Mutating a minibinder against the chromodomain of human CHD1

The starting design is a helical minibinder of 85 residues, modelled against the chromodomain of human chromodomain-helicase-DNA-binding protein 1.

Target sequence: ETIERFMDCRIGRKGATGATTTIYAVEADGDPNAGFEKNKEPGEIQYLIKWKGWSHIHNTWETEETLKQQNVRGMKKLDNYKKKDQETKRWLK

Starting design: GPSLEELAASIEGRQFRIAALADIDYIEKMRERGSPLADRLERELKPAVQRYLEAKAAGDKASLLSAVKEIDAVYERFEALDENQ

In silico complex, binder last:
């Protein structure tokens, strides 16, 4: 699979990633991240991925570790996303 | 009536709202290029988003899932048309 774009970033419930996190899956079966509160349980950094050749209803939340383990193409875009995300949030501190 | 942007902002799920706003951004980029597809896509996408919001408020899961699929189908159809221009 090839990453087209990083759409968003969150601290989410560990394991609330992959195919169960598509828009369709969430509307059909519920959001696996529902009720997550990072002050009540450890979370993990998750990225919302737009996949090349797949519409936005197929976007999934993924961890960097999983993306590396699966050898997805387009990982360089993550470095660029992190730079832009840090620059955007810098003024909030 | 409400604009497509106002309807998209009413979507409760963050992920779906992001996807809908990305669709709106795509429409605006088409419009900036002078594409005649921009107004057509907006006209077709808006009622599908409206149907999603109405189904969500009514608790009508079958209509909800149908609306999600239609939003996707509209976007894919227009993306394919745009690529062939």
């Amino acid at each position: 699979e090839t990453i087209e774009r990083f759409m968003d970033c969150r601290i989410g419930r560990k394991g609330a990633t992959g195919a169960t996190t598509t828009i369709y899956a969430v509307e059909a079966d519920g959001d696996p991240n529902a009720g997550f509160e990072k002050n009540k349980e450890p979370g993990e950094i998750q990225y919302l991925i737009k996949w090349k050749g797949w519409s936005h209803i197929h976007n999934t939340w993924e961890t960097e570790e999983t993306l590396k383990q699966q050898n997805v193409r387009g990982m360089k875009k993550l470095d660029n996303y992190k730079k832009k995300d840090q620059e955007t949030k810098r003024w909030l501190k | 009536g409400p604009s497509l942007e106002e309807l998209a902002a009413s979507i409760e799920g963050r992920q779906f709202r992001i996807a809908a706003l990305a669709d709106i951004d795509y429409i605006e980029k088409m419009r900036e290029r002078g594409s005649p597809l921009a107004d057509r896509l907006e006209r077709e996408l808006k009622p599908a988003v409206q149907r999603y919001l109405e189904a969500k408020a009514a608790g009508d899961k079958a209509s909800l899932l149908s609306a999600v699929k239609e939003i996707d189908a509209v976007y894919e159809r227009f993306e394919a048309l745009d690529e062939n221009q």

The binder's second helix carries R14, which pairs with target D8, and Q15, which reaches between target I23, L48 and W61. Y52 and K56 on the third helix hold target E27, while the fourth helix lies across target Y24, A28, S55 and I57. Residues belong to the binder unless marked as the target's. All structures and changes in binding here are computed, and none is measured.

The first mutant is D23A, on the second helix, where the aspartate only grazes target H56. Predicted affinity rises slightly, and A23 is kept. Alanine makes no lasting contact, so the benefit may come from shedding a charge that does little at the interface.

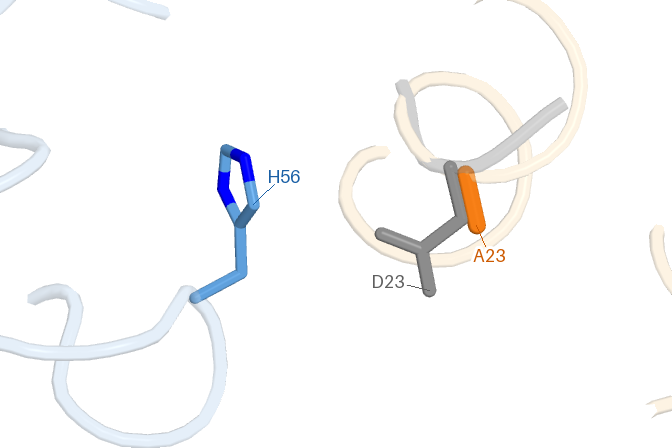
D23A beside target H56, with the old side chain in gray, the new one in orange and the target's residues in blue. Each close-up shows one of several predicted models, with close polar atoms joined by dashes; the discussion ignores those that don't recur across predictions.

Next come Q15D and Y75S. Q15 hydrogen-bonds to the backbone of target T21 and rests on target L48, while Y75 leans on target H56. The pair raises predicted affinity and is carried forward. D15 touches and hydrogen-bonds to target W61, and S75 just brushes target S55. This mutant alone cannot show which change helps.

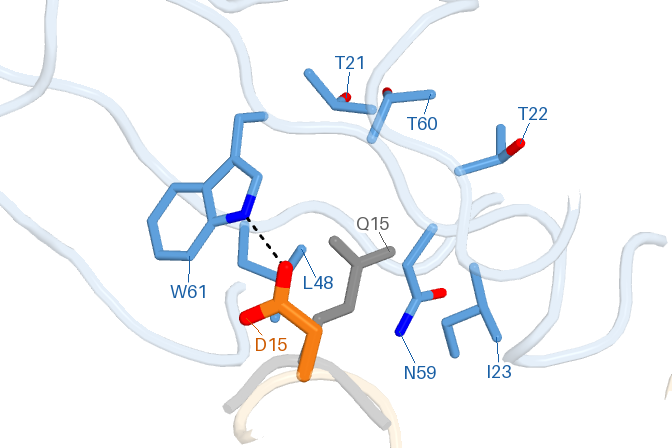
Q15D among target T21, I23, L48, N59 and W61.

D15Q puts glutamine back in place of the aspartate bonded to target W61. Predicted affinity holds about level, so D15 stays. The glutamine bonds to target W61 and the backbone of target T21 and N59, and lies against target I23 and L48. Since the two residues fare alike, the previous gain probably comes from Y75S, though the contacts do not say why.

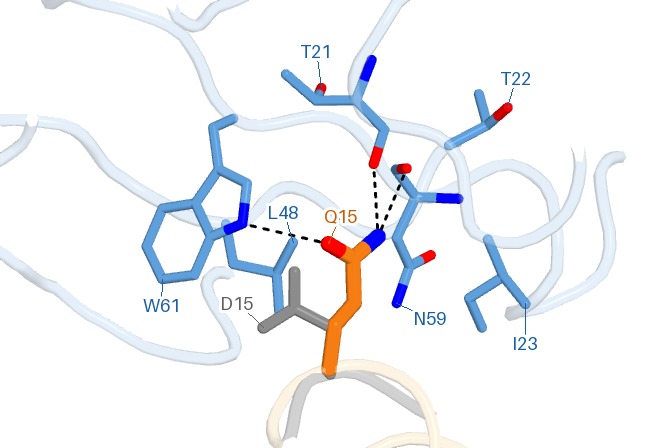
D15Q with target T21, I23, L48, N59 and W61.

L65F enlarges a fourth-helix leucine that sits against target Y24, E27 and A28. Predicted affinity falls, and leucine is retained. Phenylalanine touches the same residues, but K61 shifts its backbone hydrogen bond from target A28 to target E27, and E76 loses a bond to target H58. The ring may nudge the helix out of place.

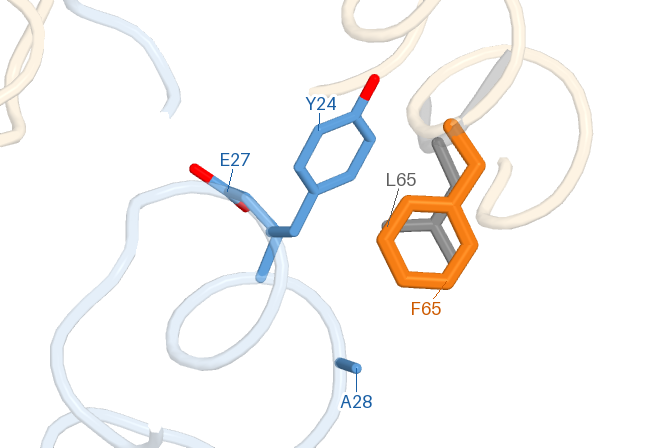
L65F against target Y24, E27 and A28.

A19T and E76T alter an alanine resting on target H56 and a glutamate that touches target S55 and bonds to target H58. With both, predicted affinity drops, and neither is kept. T19 adds contact with target I23, but T76 hardly reaches target S55, A22 leaves target H56, and D15 sits near the like charge of target D8. Crowding at 19 or the shorter reach at 76 could be responsible.

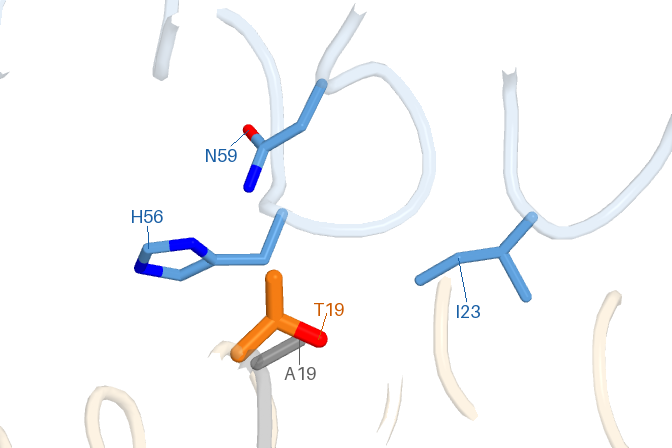
A19T near target I23, H56 and N59.

The next mutant combines G13M, D15Q and E79K. G13, in a loop, has no stable contact, D15 bonds to target W61, and E79 skims target K50, W54 and S55. Predicted affinity rises, making this the best design so far. M13 lies across target I23, V26 and E27, Q15 regains its backbone bonds, and K79 approaches the like charge of target K50. D15Q alone made little difference, so the new nonpolar cover from methionine is the likeliest cause, although it is not isolated.

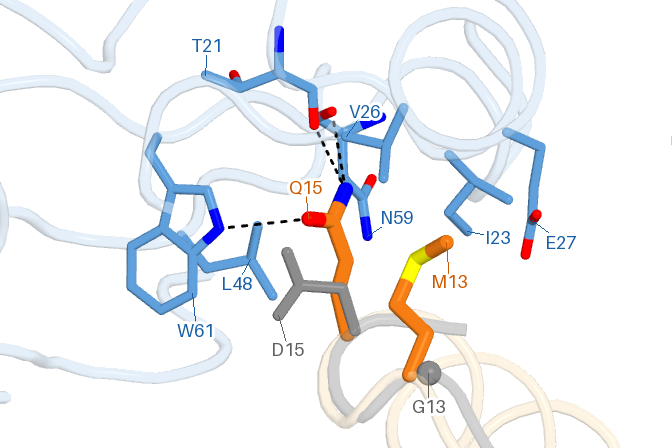
D15Q and G13M with target T21, I23, V26, E27, L48, N59 and W61.

F16W, V68Y and K69F place large rings where F16 touches target I23, V68 touches target Y24 and I57, and K69 touches target Y24. Predicted affinity falls sharply, and the mutant is dropped. The binder sits differently, with W16 against target T88 and neither Y68 nor F69 holding a contact. The original interface probably cannot take the combined bulk.

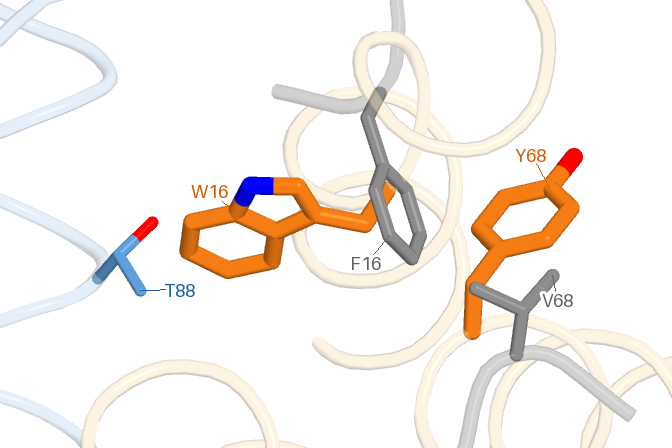
V68Y and F16W, with the old binder laid onto the new pose and target T88 drawn.

Q15Y replaces the glutamine that bonds to target W61 and the backbone of target T21 and N59. The result is a large fall in predicted affinity, so Q15 remains. Tyrosine still packs into the site but keeps only the bond to target T21, while M13 loses target I23 and A22 loses target H56. The site seems to suit a smaller polar side chain.

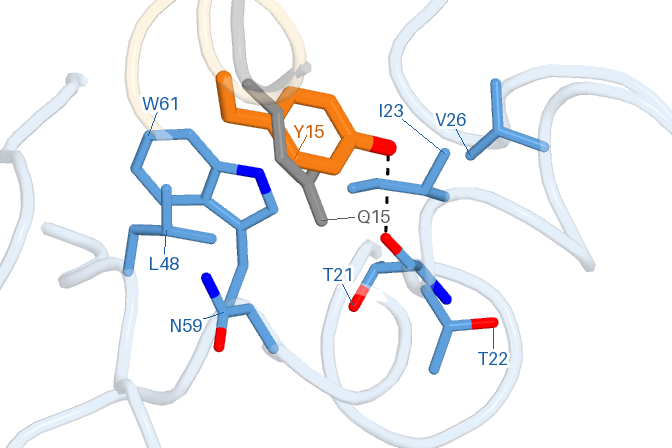
Q15Y among target T21, I23, V26, L48, N59 and W61.

M13D puts an acid where methionine covers target I23, V26 and E27. Predicted affinity falls steeply, and methionine stays. The packing disappears and D13 lies near target D31. Lost nonpolar contact and charge repulsion likely outweigh the hydrogen bonds gained by R14 and E76.

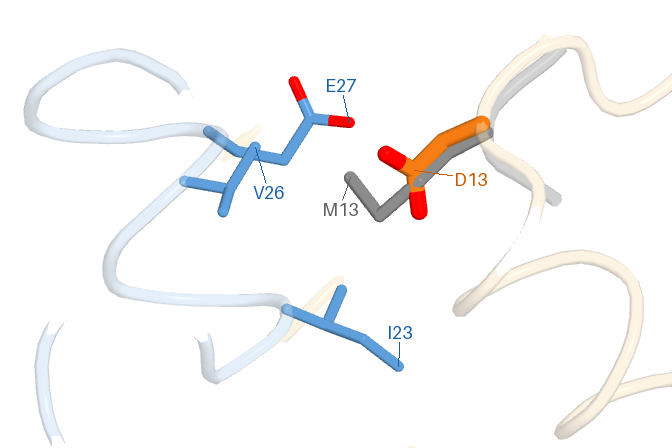
M13D beside target I23, V26 and E27.

D72A trims a fourth-helix aspartate that bonds to target S55 and rests on target I57. Predicted affinity drops far below that of the best design so far, which stands. The binder can no longer be placed with confidence, suggesting that the aspartate helps anchor this helix.

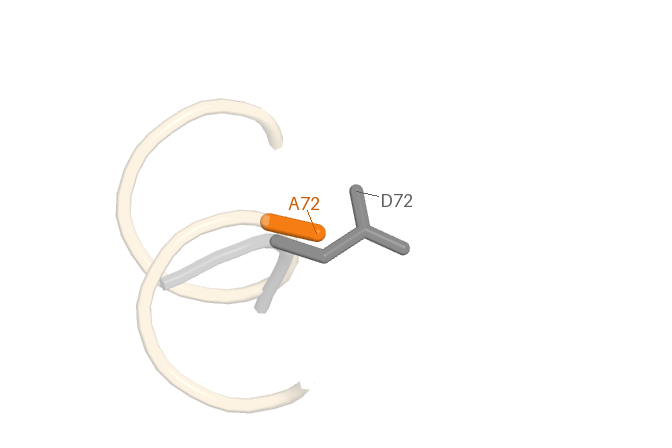
D72A, with the old binder laid onto the new pose and no target residue near enough to draw.

Y52R, K69S and E76S change a tyrosine bonded to target E27, a lysine on target Y24 and a glutamate on target S55. Together they lower predicted affinity greatly and are discarded. No reliable arrangement of the complex emerges. Weakening several contacts at once may be the cause, but no single mutation can be blamed.

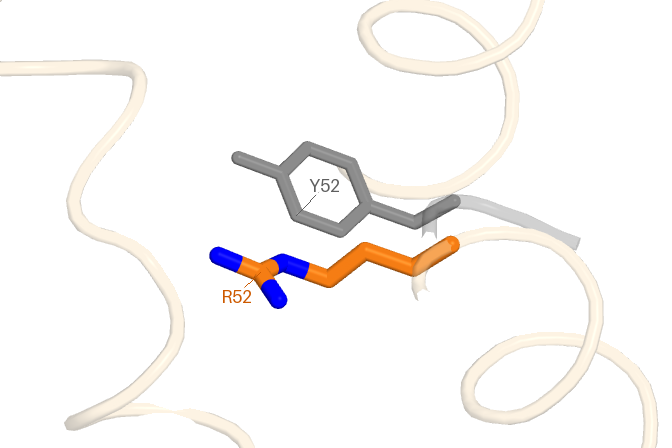
Y52R, with the old binder superimposed on the new pose.

F16W now appears alone, enlarging the ring that lies on target I23. Predicted affinity falls heavily, and F16 is retained. The binder's placement becomes uncertain, perhaps because tryptophan is too large for this spot. This mutation could by itself account for the loss seen earlier with V68Y and K69F.

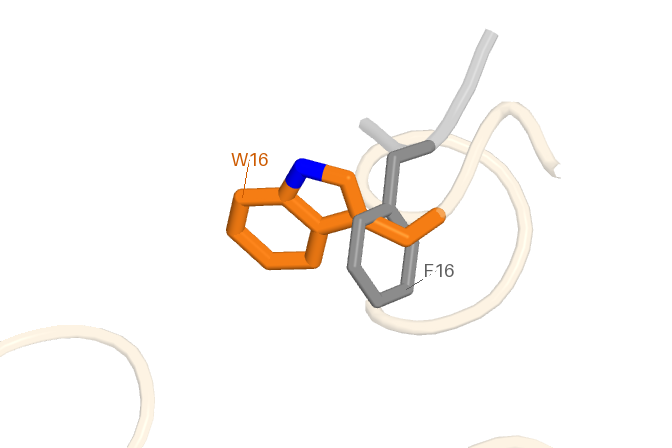
F16W, with the old binder overlaid on the new pose.

A23M lengthens an alanine that has no regular partner on the target. There is a slight rise in predicted affinity, and M23 is adopted. It only brushes target H56, but R14 gains a backbone bond to target C9 and contact with target W61, and V68 meets target I23. Q15 loses target I23 and N59. The benefit may reflect a small resettling of the interface.

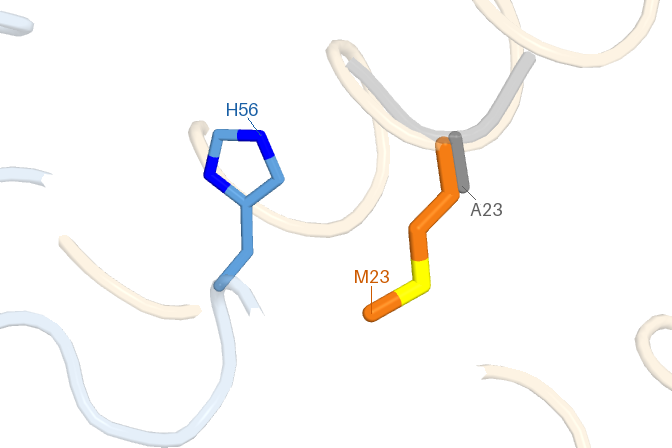
A23M next to target H56.

F16I and K69F replace the ring on target I23 and the lysine on target Y24. Predicted affinity goes down, and the pair is set aside. I16 still touches target I23 and F69 spans target Y24 and I57, but M13 loses target E27 and K61 no longer rests on target A28. Branched isoleucine may fill the space less well than a flat ring, though the two mutations are not separated.

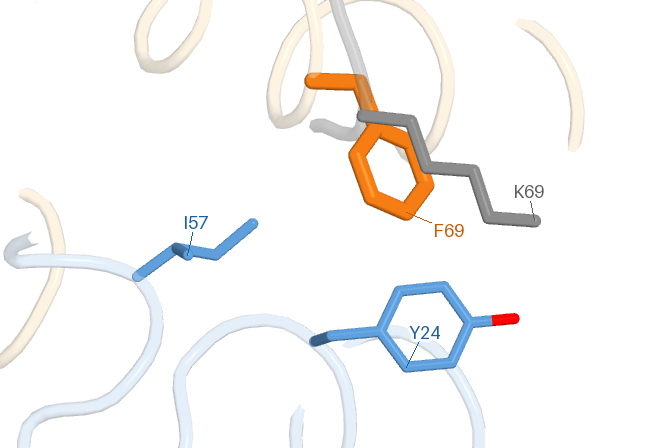
K69F with target Y24 and I57.

K69T and D72V change that same lysine on target Y24 and the aspartate bonded to target S55. Predicted affinity falls, leaving the best design so far unchanged. T69 scarcely reaches target Y24, and V72 keeps contact with target I57 but cannot make the hydrogen bond. R14 also loses target C9 and W61. Like D72A, this points to a need for a polar group at 72.

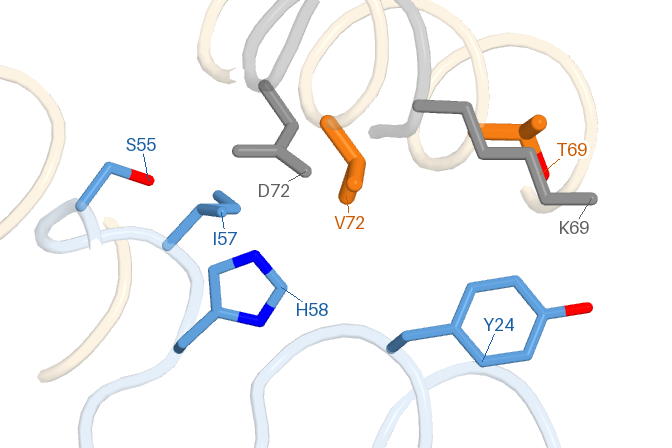
D72V and K69T near target Y24, S55, I57 and H58.

L64A, K69F and S75Y all lie on the fourth helix, where L64 touches target E27, K69 touches target Y24 and S75 has no persistent contact. Predicted affinity edges up, and all three are kept. A64 still meets target E27, F69 covers target Y24 and I57, and both Y75 and M23 settle on target H56. The added aromatic packing may help, but neither ring can be credited alone, and removing Y75 seemed useful earlier. F69 being tolerated here casts suspicion on F16I in the earlier pair.

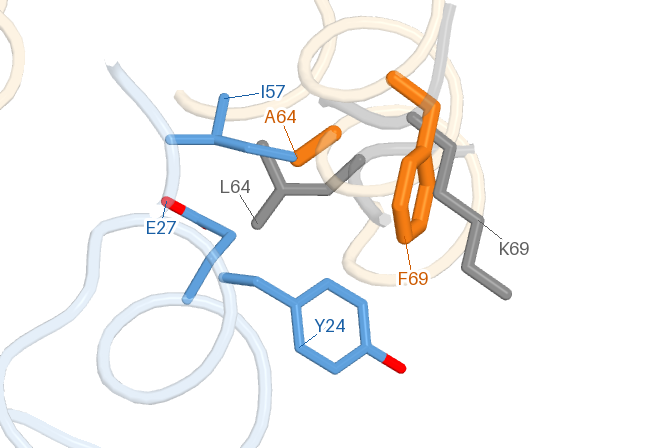
K69F and L64A with target Y24, E27 and I57.

R14K, A64H and E76Y come together. R14 pairs with target D8, bonds to the backbone of target C9 and lies on target W61, while A64 touches target E27 and E76 touches target S55. Predicted affinity declines, and none is kept. H64 bonds to target E27 and Y76 to the backbone of target H56, but K14 retains only the salt bridge. Losing the contacts of arginine's broad, flat tip may outweigh the new bonds.

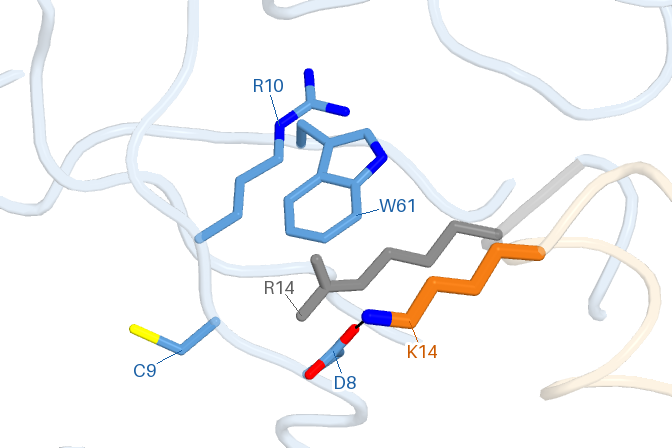
R14K beside target D8, C9, R10 and W61.

The best design overall is the one produced by L64A, K69F and S75Y. It differs from the start by G13M, D23M, L64A, K69F and E79K, with Q15 and Y75 restored. Its predicted affinity is far higher than the starting design's, and its interface is modelled with confidence.

Final design: GPSLEELAASIEMRQFRIAALAMIDYIEKMRERGSPLADRLERELKPAVQRYLEAKAAGDKASALSAVFEIDAVYERFKALDENQ

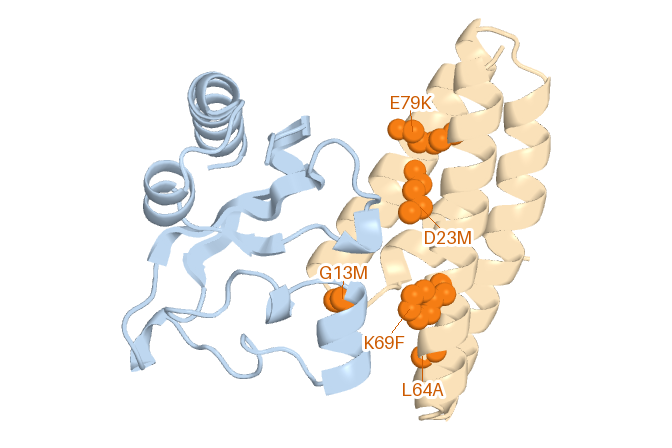
The final complex, with the target in pale blue, the binder in pale orange and side chains that differ from the start as orange spheres.

The predictions favor nonpolar cover over the target helix that runs through I23, Y24, V26 and A28. In the binder, that means methionine at 13, phenylalanine at 16 and leucine at 65, with valine at 68 and phenylalanine at 69 as less certain choices. Beside target H56, alanine or methionine at 23 is slightly preferred to aspartate.

They also favor keeping the polar anchors around that patch: arginine at 14 for target D8 and C9, glutamine or aspartate at 15 for target W61, and aspartate at 72 for target S55. Y52 and K56 hold target E27, though neither they nor R14 are tested alone. The changes to avoid are an acid at 13, larger rings at 15, 16 or 65, and loss of the hydrogen bond at 72.